A nanobody against a helix-turn-helix DNA binding domain protein

The nanobody covers a surface of this helix-turn-helix DNA binding domain protein built around a helix near the C-terminus, where methionine, isoleucine, tyrosine and valine lie beside arginines and a tryptophan. The site extends to a short N-terminal helix and a highly charged loop. Every structure and binding effect described here comes from computation, not measurement.

Target sequence: MLCKLTTIKELDELPDGTTIEIEDRRGTRLYKEAGHWRSPTKTATQNMIAYVNVRRWGVTVIERGPSK

Starting nanobody: QVQLQESGGGLVQAGGSLRLSCAASGNTYSIDLMGWYRQAPGKERELVASIFSDGGIYYADSVKGRFTISRDNAKNTVYLQMNSLKPEDTAVYYCAAVVRLGGLSGRRGGDSEEYWGQGTQVTVSS

The predicted pose of the binder on its target:
């Protein structure tokens, strides 16, 4: 069963290489790289998207990155 | 359906202060989060500070204790008070807002949509 997170602290504690899915209609996935949440289709980091979604609807960890 | 207009940028000496403003218009009741990003030449755009519709606040570590974000809900305006400015704070500062389209029930709601201002230049001289 996949882990659902609800706080910014939980997101900040995830290691680089982690993929999360936000609870929108399209199932948007973000990945953590160099300490930031990112989208493969956008050049700007997506930290605000991750943070608002985790606080309001929660996010699901799809794959946890290596090492903590 | 949200428009953002920044103001307050400029040139200031190190140690000085500036206050940025971002006025939101349009469908502002759907805004979940407003905040400020900055982009220095040759660097990626980074989140500086955010304020959530419920009043929660986030700061990047590099600005904690020096910058203060606030919101005037009556004016739909967010402010960034920047004190103790350093040359490394030099950047274009962008206001951003996140809305969630379609207040659907259940685990999946509408998609998040970002809106951006045009940016305002902050230059801190040594």

Numbering runs sequentially along each chain, without an antibody scheme. Each round mutates the nanobody and compares the result with the incumbent, the best design so far.

Round 1. D54S replaces a CDR2 aspartate that forms a salt bridge with the target's Arg55. The variant comes out about level in the prediction and is not kept. Serine only grazes Arg55, suggesting that this charge pair contributes little, as is common where water competes for the charges.

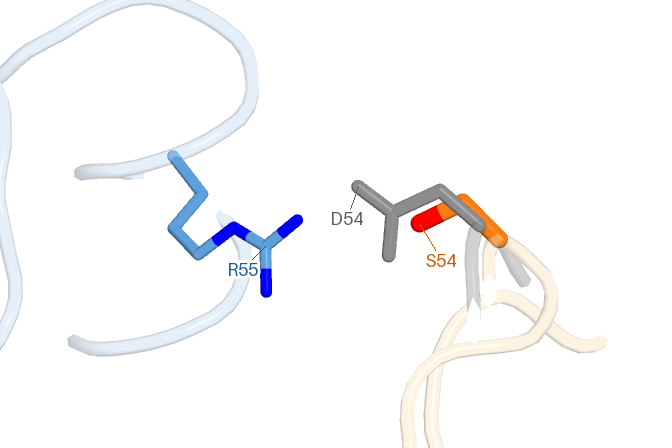
D54S beside target Arg55, with the old side chain in gray, the new one in orange and target residues in blue. The close-ups each come from a single predicted structure, whose polar contacts are dashed; the text follows the consensus of the predictions, so the two can differ.

Round 2. D32E lengthens a CDR1 aspartate that lies against target Val52 and Arg56 and pairs with the arginine's charge. It scores about the same as the incumbent, which stays. Glutamate keeps the salt bridge and the Val52 contact, so either acid appears to serve.

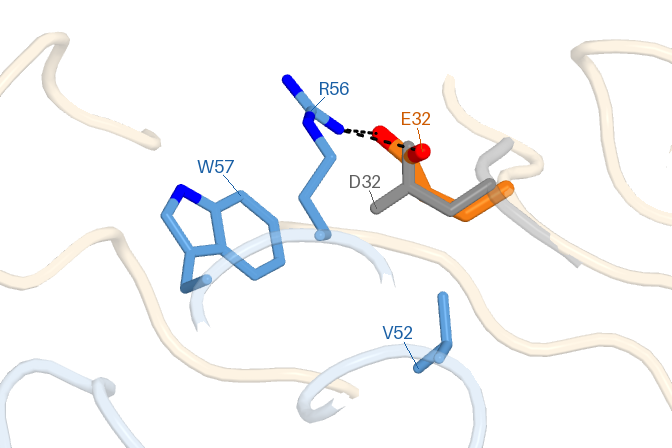
D32E with target Val52, Arg56 and Trp57.

Round 3. G56L and D111I arrive together. CDR2 Gly56 brushes target Arg55, while CDR3 Asp111 hydrogen-bonds to the backbone of target Arg25, pairs with Arg26 and sits near the like charge of Asp24. The prediction is essentially unchanged, and neither is kept. Leucine now rests on Arg55 and isoleucine on Arg25 and Arg26, while the nanobody's Glu113 takes over the Arg26 salt bridge. Gains and losses may cancel.

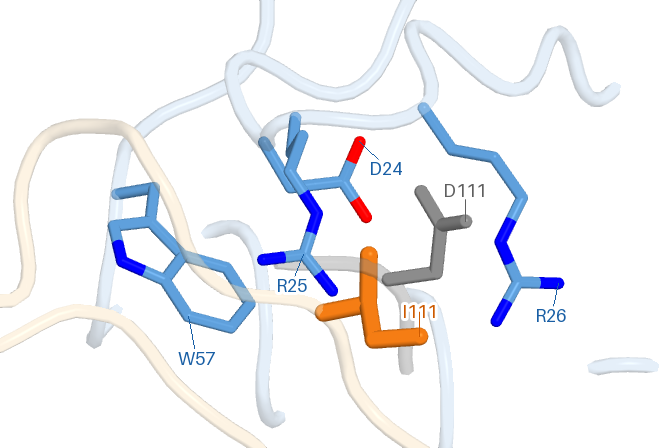
D111I with target Asp24, Arg25, Arg26 and Trp57.

Round 4. L33I, G35T and V98T alter residues around target Met48. CDR1 Leu33 touches it and Val52, Gly35 skims it, and CDR3 Val98 touches it and Ile49. The variant falls far behind in the prediction and is dropped. No reliable binding arrangement emerges. Altered branching, added bulk or a hydroxyl amid nonpolar groups could each disturb this patch.

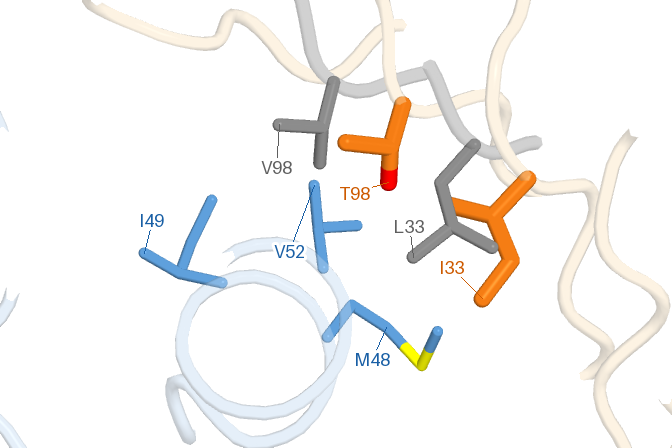
L33I and V98T with target Met48, Ile49 and Val52.

Round 5. F52W and Y58R change the aromatic residues of CDR2. Phe52 lies against target Ile8, Tyr51, Val52 and Arg55, and Tyr58 against Tyr51. The pair scores above the starting design and becomes the incumbent. Tryptophan loses the Ile8 contact, whereas arginine stays against Tyr51, hydrogen-bonds to it and forms a salt bridge with target Asp12. The arginine's reach and charge are a plausible cause, though the mutations are not separated.

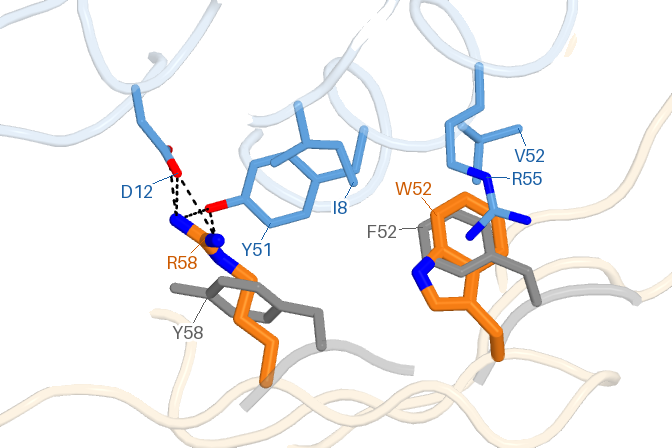
F52W and Y58R with target Ile8, Asp12, Tyr51, Val52 and Arg55.

Round 6. S112K puts a long, positive side chain in place of a CDR3 serine that hydrogen-bonds to target Asn53. It scores far below the incumbent and is discarded. The model cannot place this variant with confidence. Lysine is probably too large for the site, and its charge may suit nearby target Arg56 poorly.

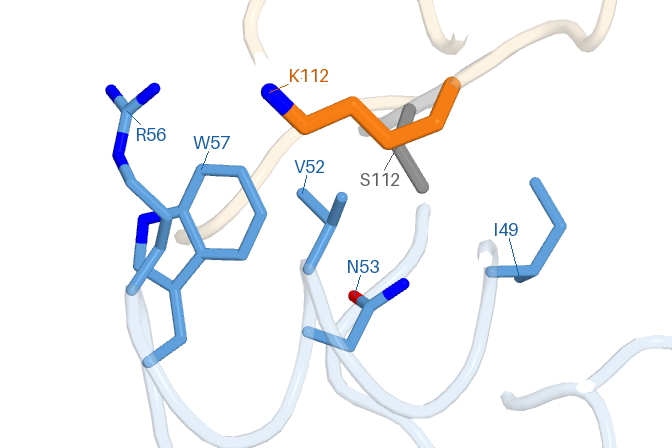
S112K with target Ile49, Val52, Asn53, Arg56 and Trp57.

Round 7. M34T, W52F and E114Q span the CDRs. Met34 scarcely meets target Met48, Trp52 lies against Tyr51, Val52 and Arg55, and Glu114 rests on Ile49. The combination comes out ahead in the prediction, and all three are carried forward. The restored phenylalanine regains target Ile8, while threonine and glutamine make only faint contact. A better ring fit may help, as may removing a charge beside nonpolar Ile49, but the credit cannot be assigned.

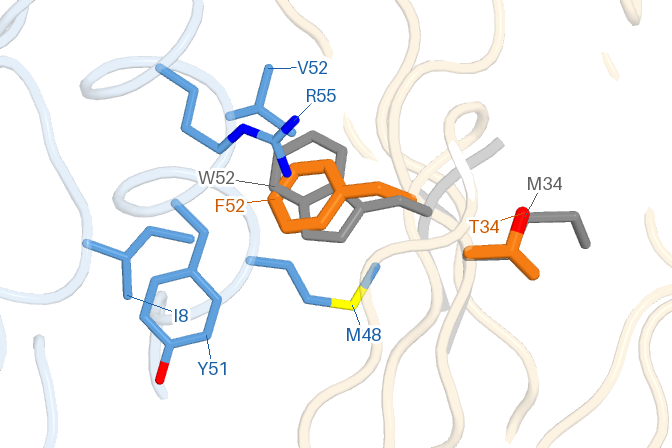
W52F and M34T with target Ile8, Met48, Tyr51, Val52 and Arg55.

Round 8. S112T adds a methyl group to the serine that hydrogen-bonds to target Asn53. The variant scores above the incumbent and replaces it. Threonine keeps the bond and also leans on target Trp57. Nearby, the nanobody's Arg108 gains contact with target Glu23 and hydrogen bonds to the backbone of Ile22 and Asp24. The methyl likely fills a small gap and steadies CDR3.

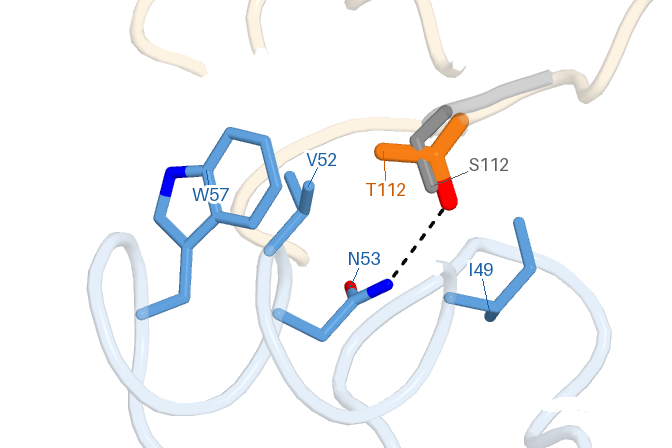
S112T with target Ile49, Val52, Asn53 and Trp57.

Round 9. G35L, D54E and T112N enlarge the glycine near target Met48, the aspartate paired with Arg55 and the threonine touching Asn53 and Trp57. The prediction puts this variant far behind, and the incumbent stands. No dependable complex is modelled. Crowding at nanobody position 35 or 112 is plausible, but no single mutation can be blamed.

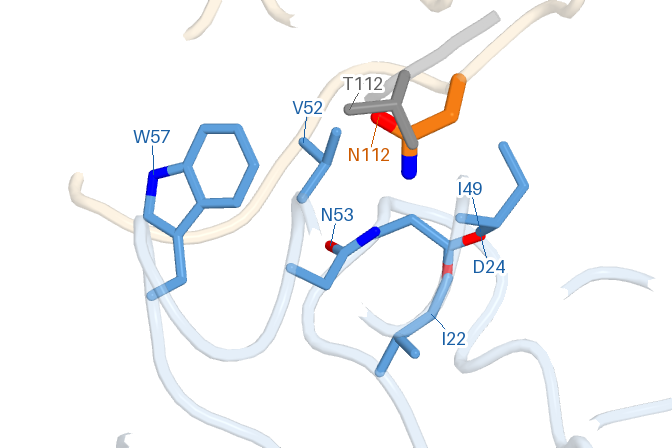
T112N with target Ile22, Asp24, Ile49, Val52, Asn53 and Trp57.

Round 10. D54S returns in the present background, where the aspartate still pairs with target Arg55. It scores about level and is not adopted. Serine now hydrogen-bonds to Arg55, although the nanobody's Arg108 loses its backbone bonds to target Ile22 and Asp24. Again the charge at position 54 looks dispensable.

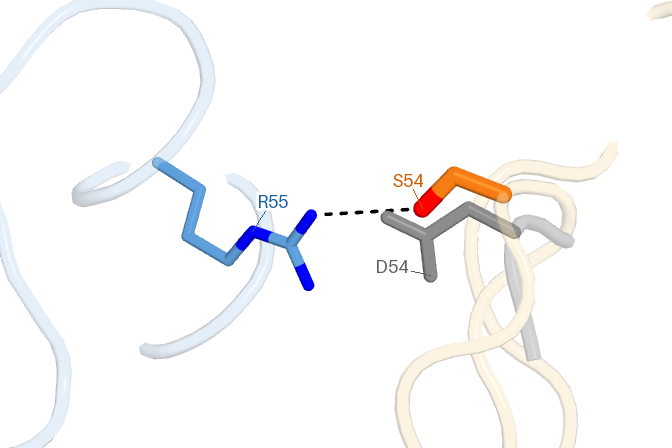
D54S with target Arg55.

Round 11. L104Y and D111G both fall in CDR3. Leu104 has no lasting target contact in the incumbent, while Asp111 now forms its salt bridge and hydrogen bond with target Arg25, still close to Asp24. The prediction hardly moves, so the incumbent remains. Tyrosine finds no steady partner, and glycine just brushes target Asp24 and Trp57. Relief from repulsion by Asp24 may offset the lost bonds.

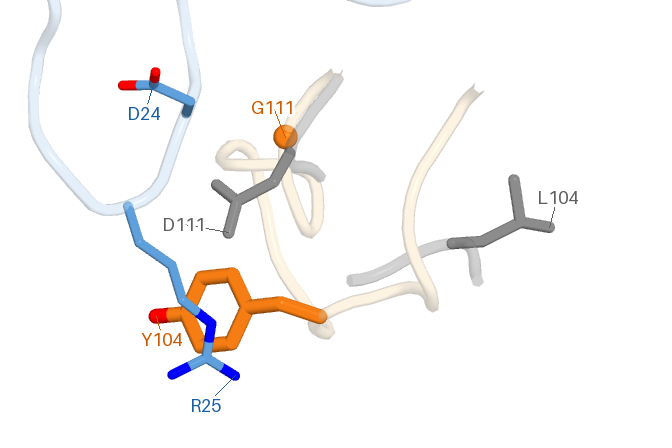
D111G and L104Y with target Asp24 and Arg25.

Round 12. R58Y, T112S and E113Q are combined. Arg58 touches target Ile8 and Tyr51 and pairs with Asp12, Thr112 meets Asn53 and Trp57, and Glu113 has no steady partner. The variant scores far below the incumbent and is dropped. Tyrosine retains only Tyr51, serine merely grazes Ile49 and Asn53, and glutamine remains unengaged. Weakening the CDR2 and CDR3 contacts together probably accounts for the fall.

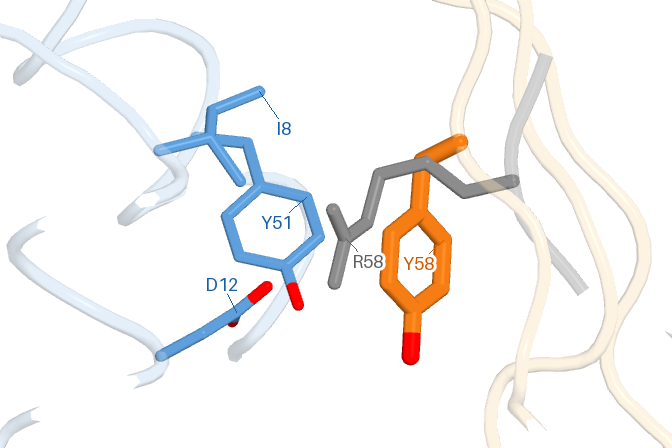
R58Y with target Ile8, Asp12 and Tyr51.

Round 13. L33R, F52Y and V98P change residues that all touch target Val52. Leu33 also meets Met48 and Tyr51, Phe52 meets Ile8, Tyr51 and Arg55, and Val98 meets Met48 and Ile49. This set lands far behind in the prediction and is not kept. Its placement on the target is uncertain. A charge or hydroxyl could be costly on this nonpolar face, and proline could distort the base of CDR3.

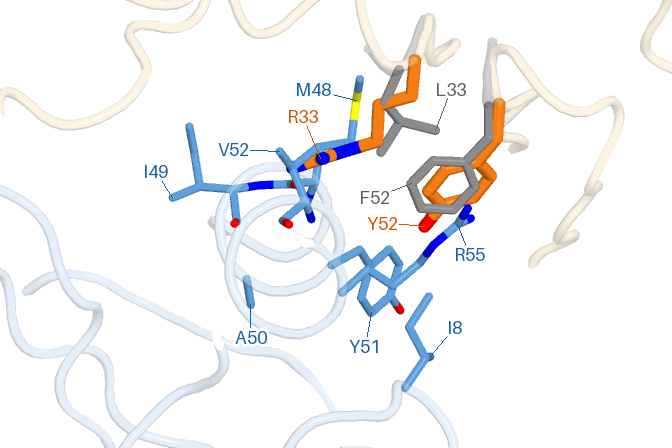
F52Y and L33R, with the variant laid onto the earlier design's pose, beside target Ile8, Met48, Ile49, Ala50, Tyr51, Val52 and Arg55.

Round 14. R100D and G110E add acids to CDR3. Arg100 lies against target Trp57 and the like-charged Arg56, while Gly110 skims Glu23, Asp24, Asn53 and Trp57. The pair comes out behind in the prediction, leaving the incumbent in place. Asp100 gains a salt bridge with Arg56 but loses Trp57, and Glu110 pairs with target Arg25 as the nanobody's Asp111 loses that pairing. The new charge pairs apparently do not repay what is displaced.

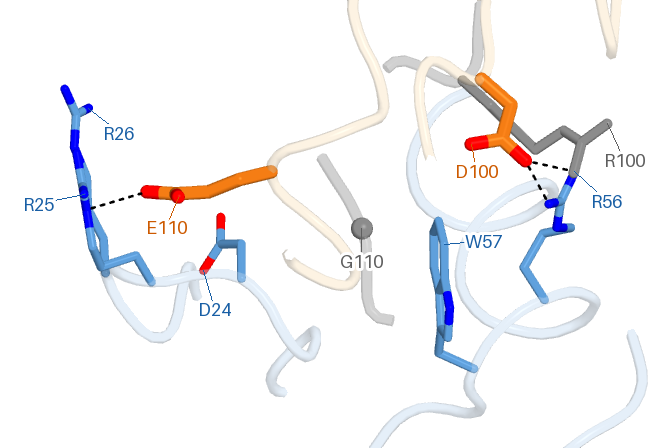
G110E and R100D, with the old binder laid onto the new pose, beside target Asp24, Arg25, Arg26, Arg56 and Trp57.

Round 15. F52Y and G110W enlarge the phenylalanine lying on target Ile8, Tyr51, Val52 and Arg55 and the glycine near Trp57. The result scores far below the incumbent and is set aside. Tyrosine trades ring contact with Tyr51 for a hydrogen bond to its backbone. Tryptophan settles against Trp57, which the nanobody's Thr112 no longer touches, and its Leu33 loses target Tyr51. Either mutation may be disrupting an existing fit.

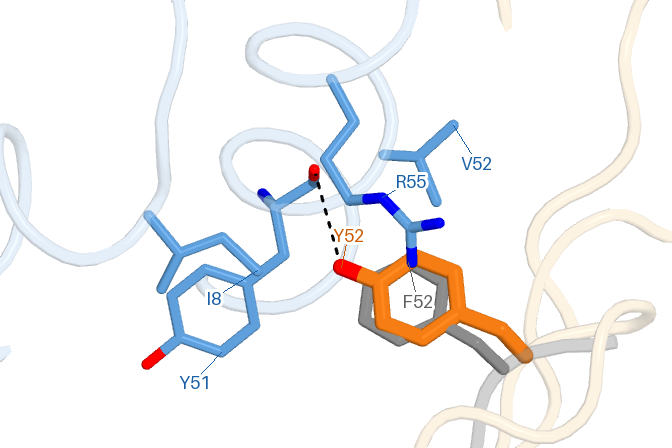
F52Y with target Ile8, Tyr51, Val52 and Arg55.

Round 16. D32N neutralizes the aspartate that touches target Val52 and pairs with Arg56, and R107Y replaces a CDR3 arginine that only brushes target Glu23. The prediction places the variant behind, and it is not retained. Asparagine keeps Val52 but loses Arg56, while tyrosine stays peripheral. Since glutamate was tolerated at position 32, the missing charge is the likelier cause, though it is not tested alone.

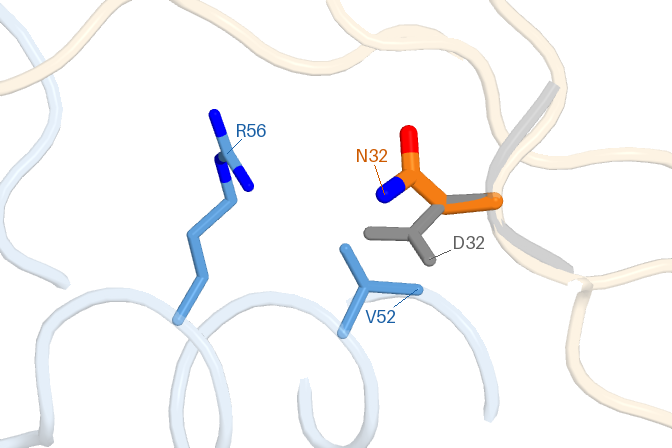
D32N with target Val52 and Arg56.

Round 17. T34M, R58Y and Q114E restore starting residues. Thr34 and Gln114 lie at the fringe of target Met48, the latter also near Ile49, and Arg58 engages Ile8, Asp12 and Tyr51. The variant scores far below the incumbent, which stays. Methionine remains marginal, glutamate returns to Ile49, and tyrosine gives up Ile8 and Asp12. Threonine at 112 evidently cannot sustain the predicted gain by itself.

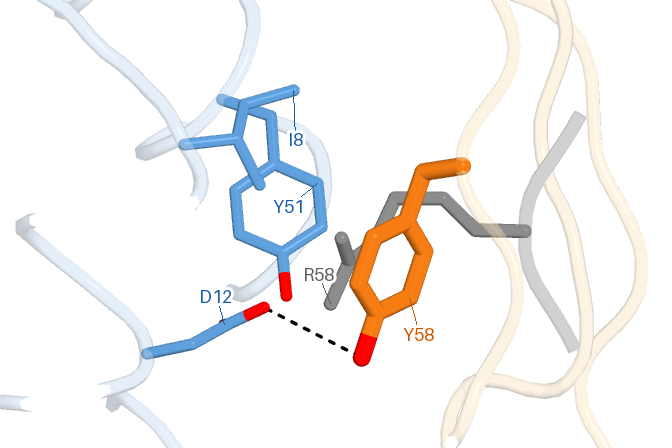
R58Y with target Ile8, Asp12 and Tyr51.

Round 18. T34I and R58Y replace the threonine that skims target Met48 and the arginine spanning Ile8, Asp12 and Tyr51. The pair comes out behind in the prediction and is dropped. Isoleucine hardly reaches Met48, and tyrosine again touches only Tyr51. Every return to tyrosine has scored lower, which points to Arg58, although other mutations always accompany it.

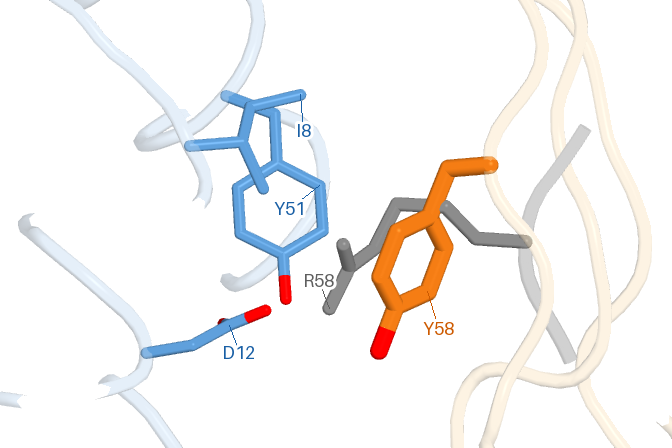
R58Y beside target Ile8, Asp12 and Tyr51.

Round 19. G35M fills out the glycine near target Met48, and R100V shortens the arginine lying on Arg56 and Trp57. The variant scores far below the incumbent and is discarded. Methionine does reach Met48 and valine keeps both neighbors, but the nanobody's Leu33 and Phe52 lose target Tyr51, and its Tyr37 loses a backbone bond to Thr45. Bulk at position 35 may wedge the surfaces apart.

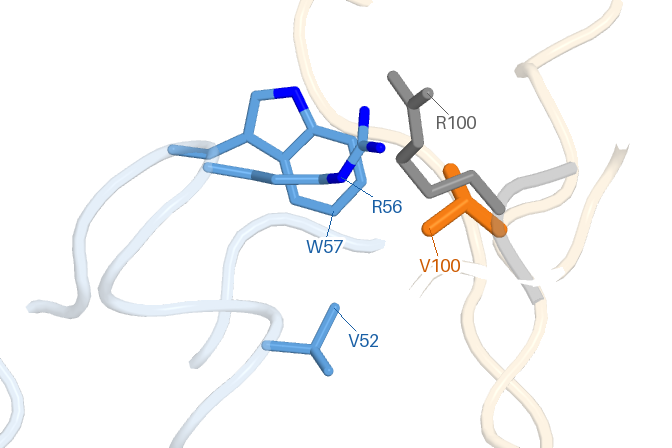
R100V with target Val52, Arg56 and Trp57.

The best design overall is the one from round 8, carrying M34T, Y58R, S112T and E114Q. It comes out far ahead of the start in the prediction, with a moderately confident modelled interface.

Final nanobody: QVQLQESGGGLVQAGGSLRLSCAASGNTYSIDLTGWYRQAPGKERELVASIFSDGGIRYADSVKGRFTISRDNAKNTVYLQMNSLKPEDTAVYYCAAVVRLGGLSGRRGGDTEQYWGQGTQVTVSS

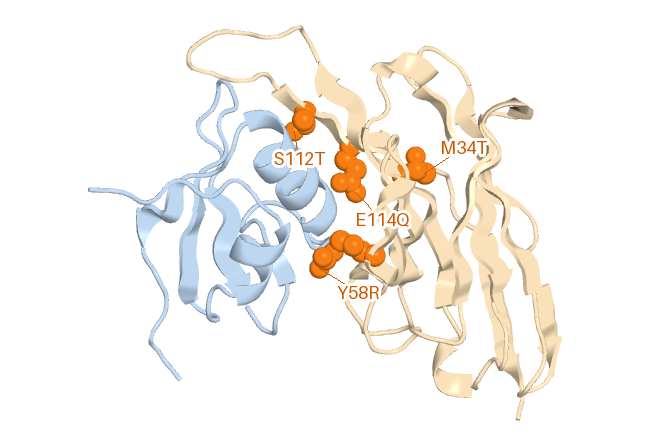
The final complex, with the target in pale blue, the nanobody in pale orange and side chains that differ from the start as orange spheres.

The predictions favor a close, nonpolar fit over the target's Met48, Ile49, Tyr51 and Val52. The nanobody supplies it with Leu33, Phe52 and Val98, supported by Tyr37, Leu47 and Ala96, with glycine leaving room at 35. Variants with a side chain at 35, or with polar replacements at 33, 52 or 98, all score far lower, although each carries several mutations.

Around that center, the predictions favor an arginine at 58 to reach target Asp12, an acid at 32 for target Arg56, and threonine at 112 to bond with Asn53 while touching Trp57. Threonine 112 is the only gain isolated by a single mutation, and lysine there is strongly disfavored. Arg100 and Gly110 are best left in place on this evidence, whereas positions 54, 56, 104 and 111 appear more tolerant. An added salt bridge or larger side chain is not expected to improve binding if it displaces the existing contacts with the target's helix.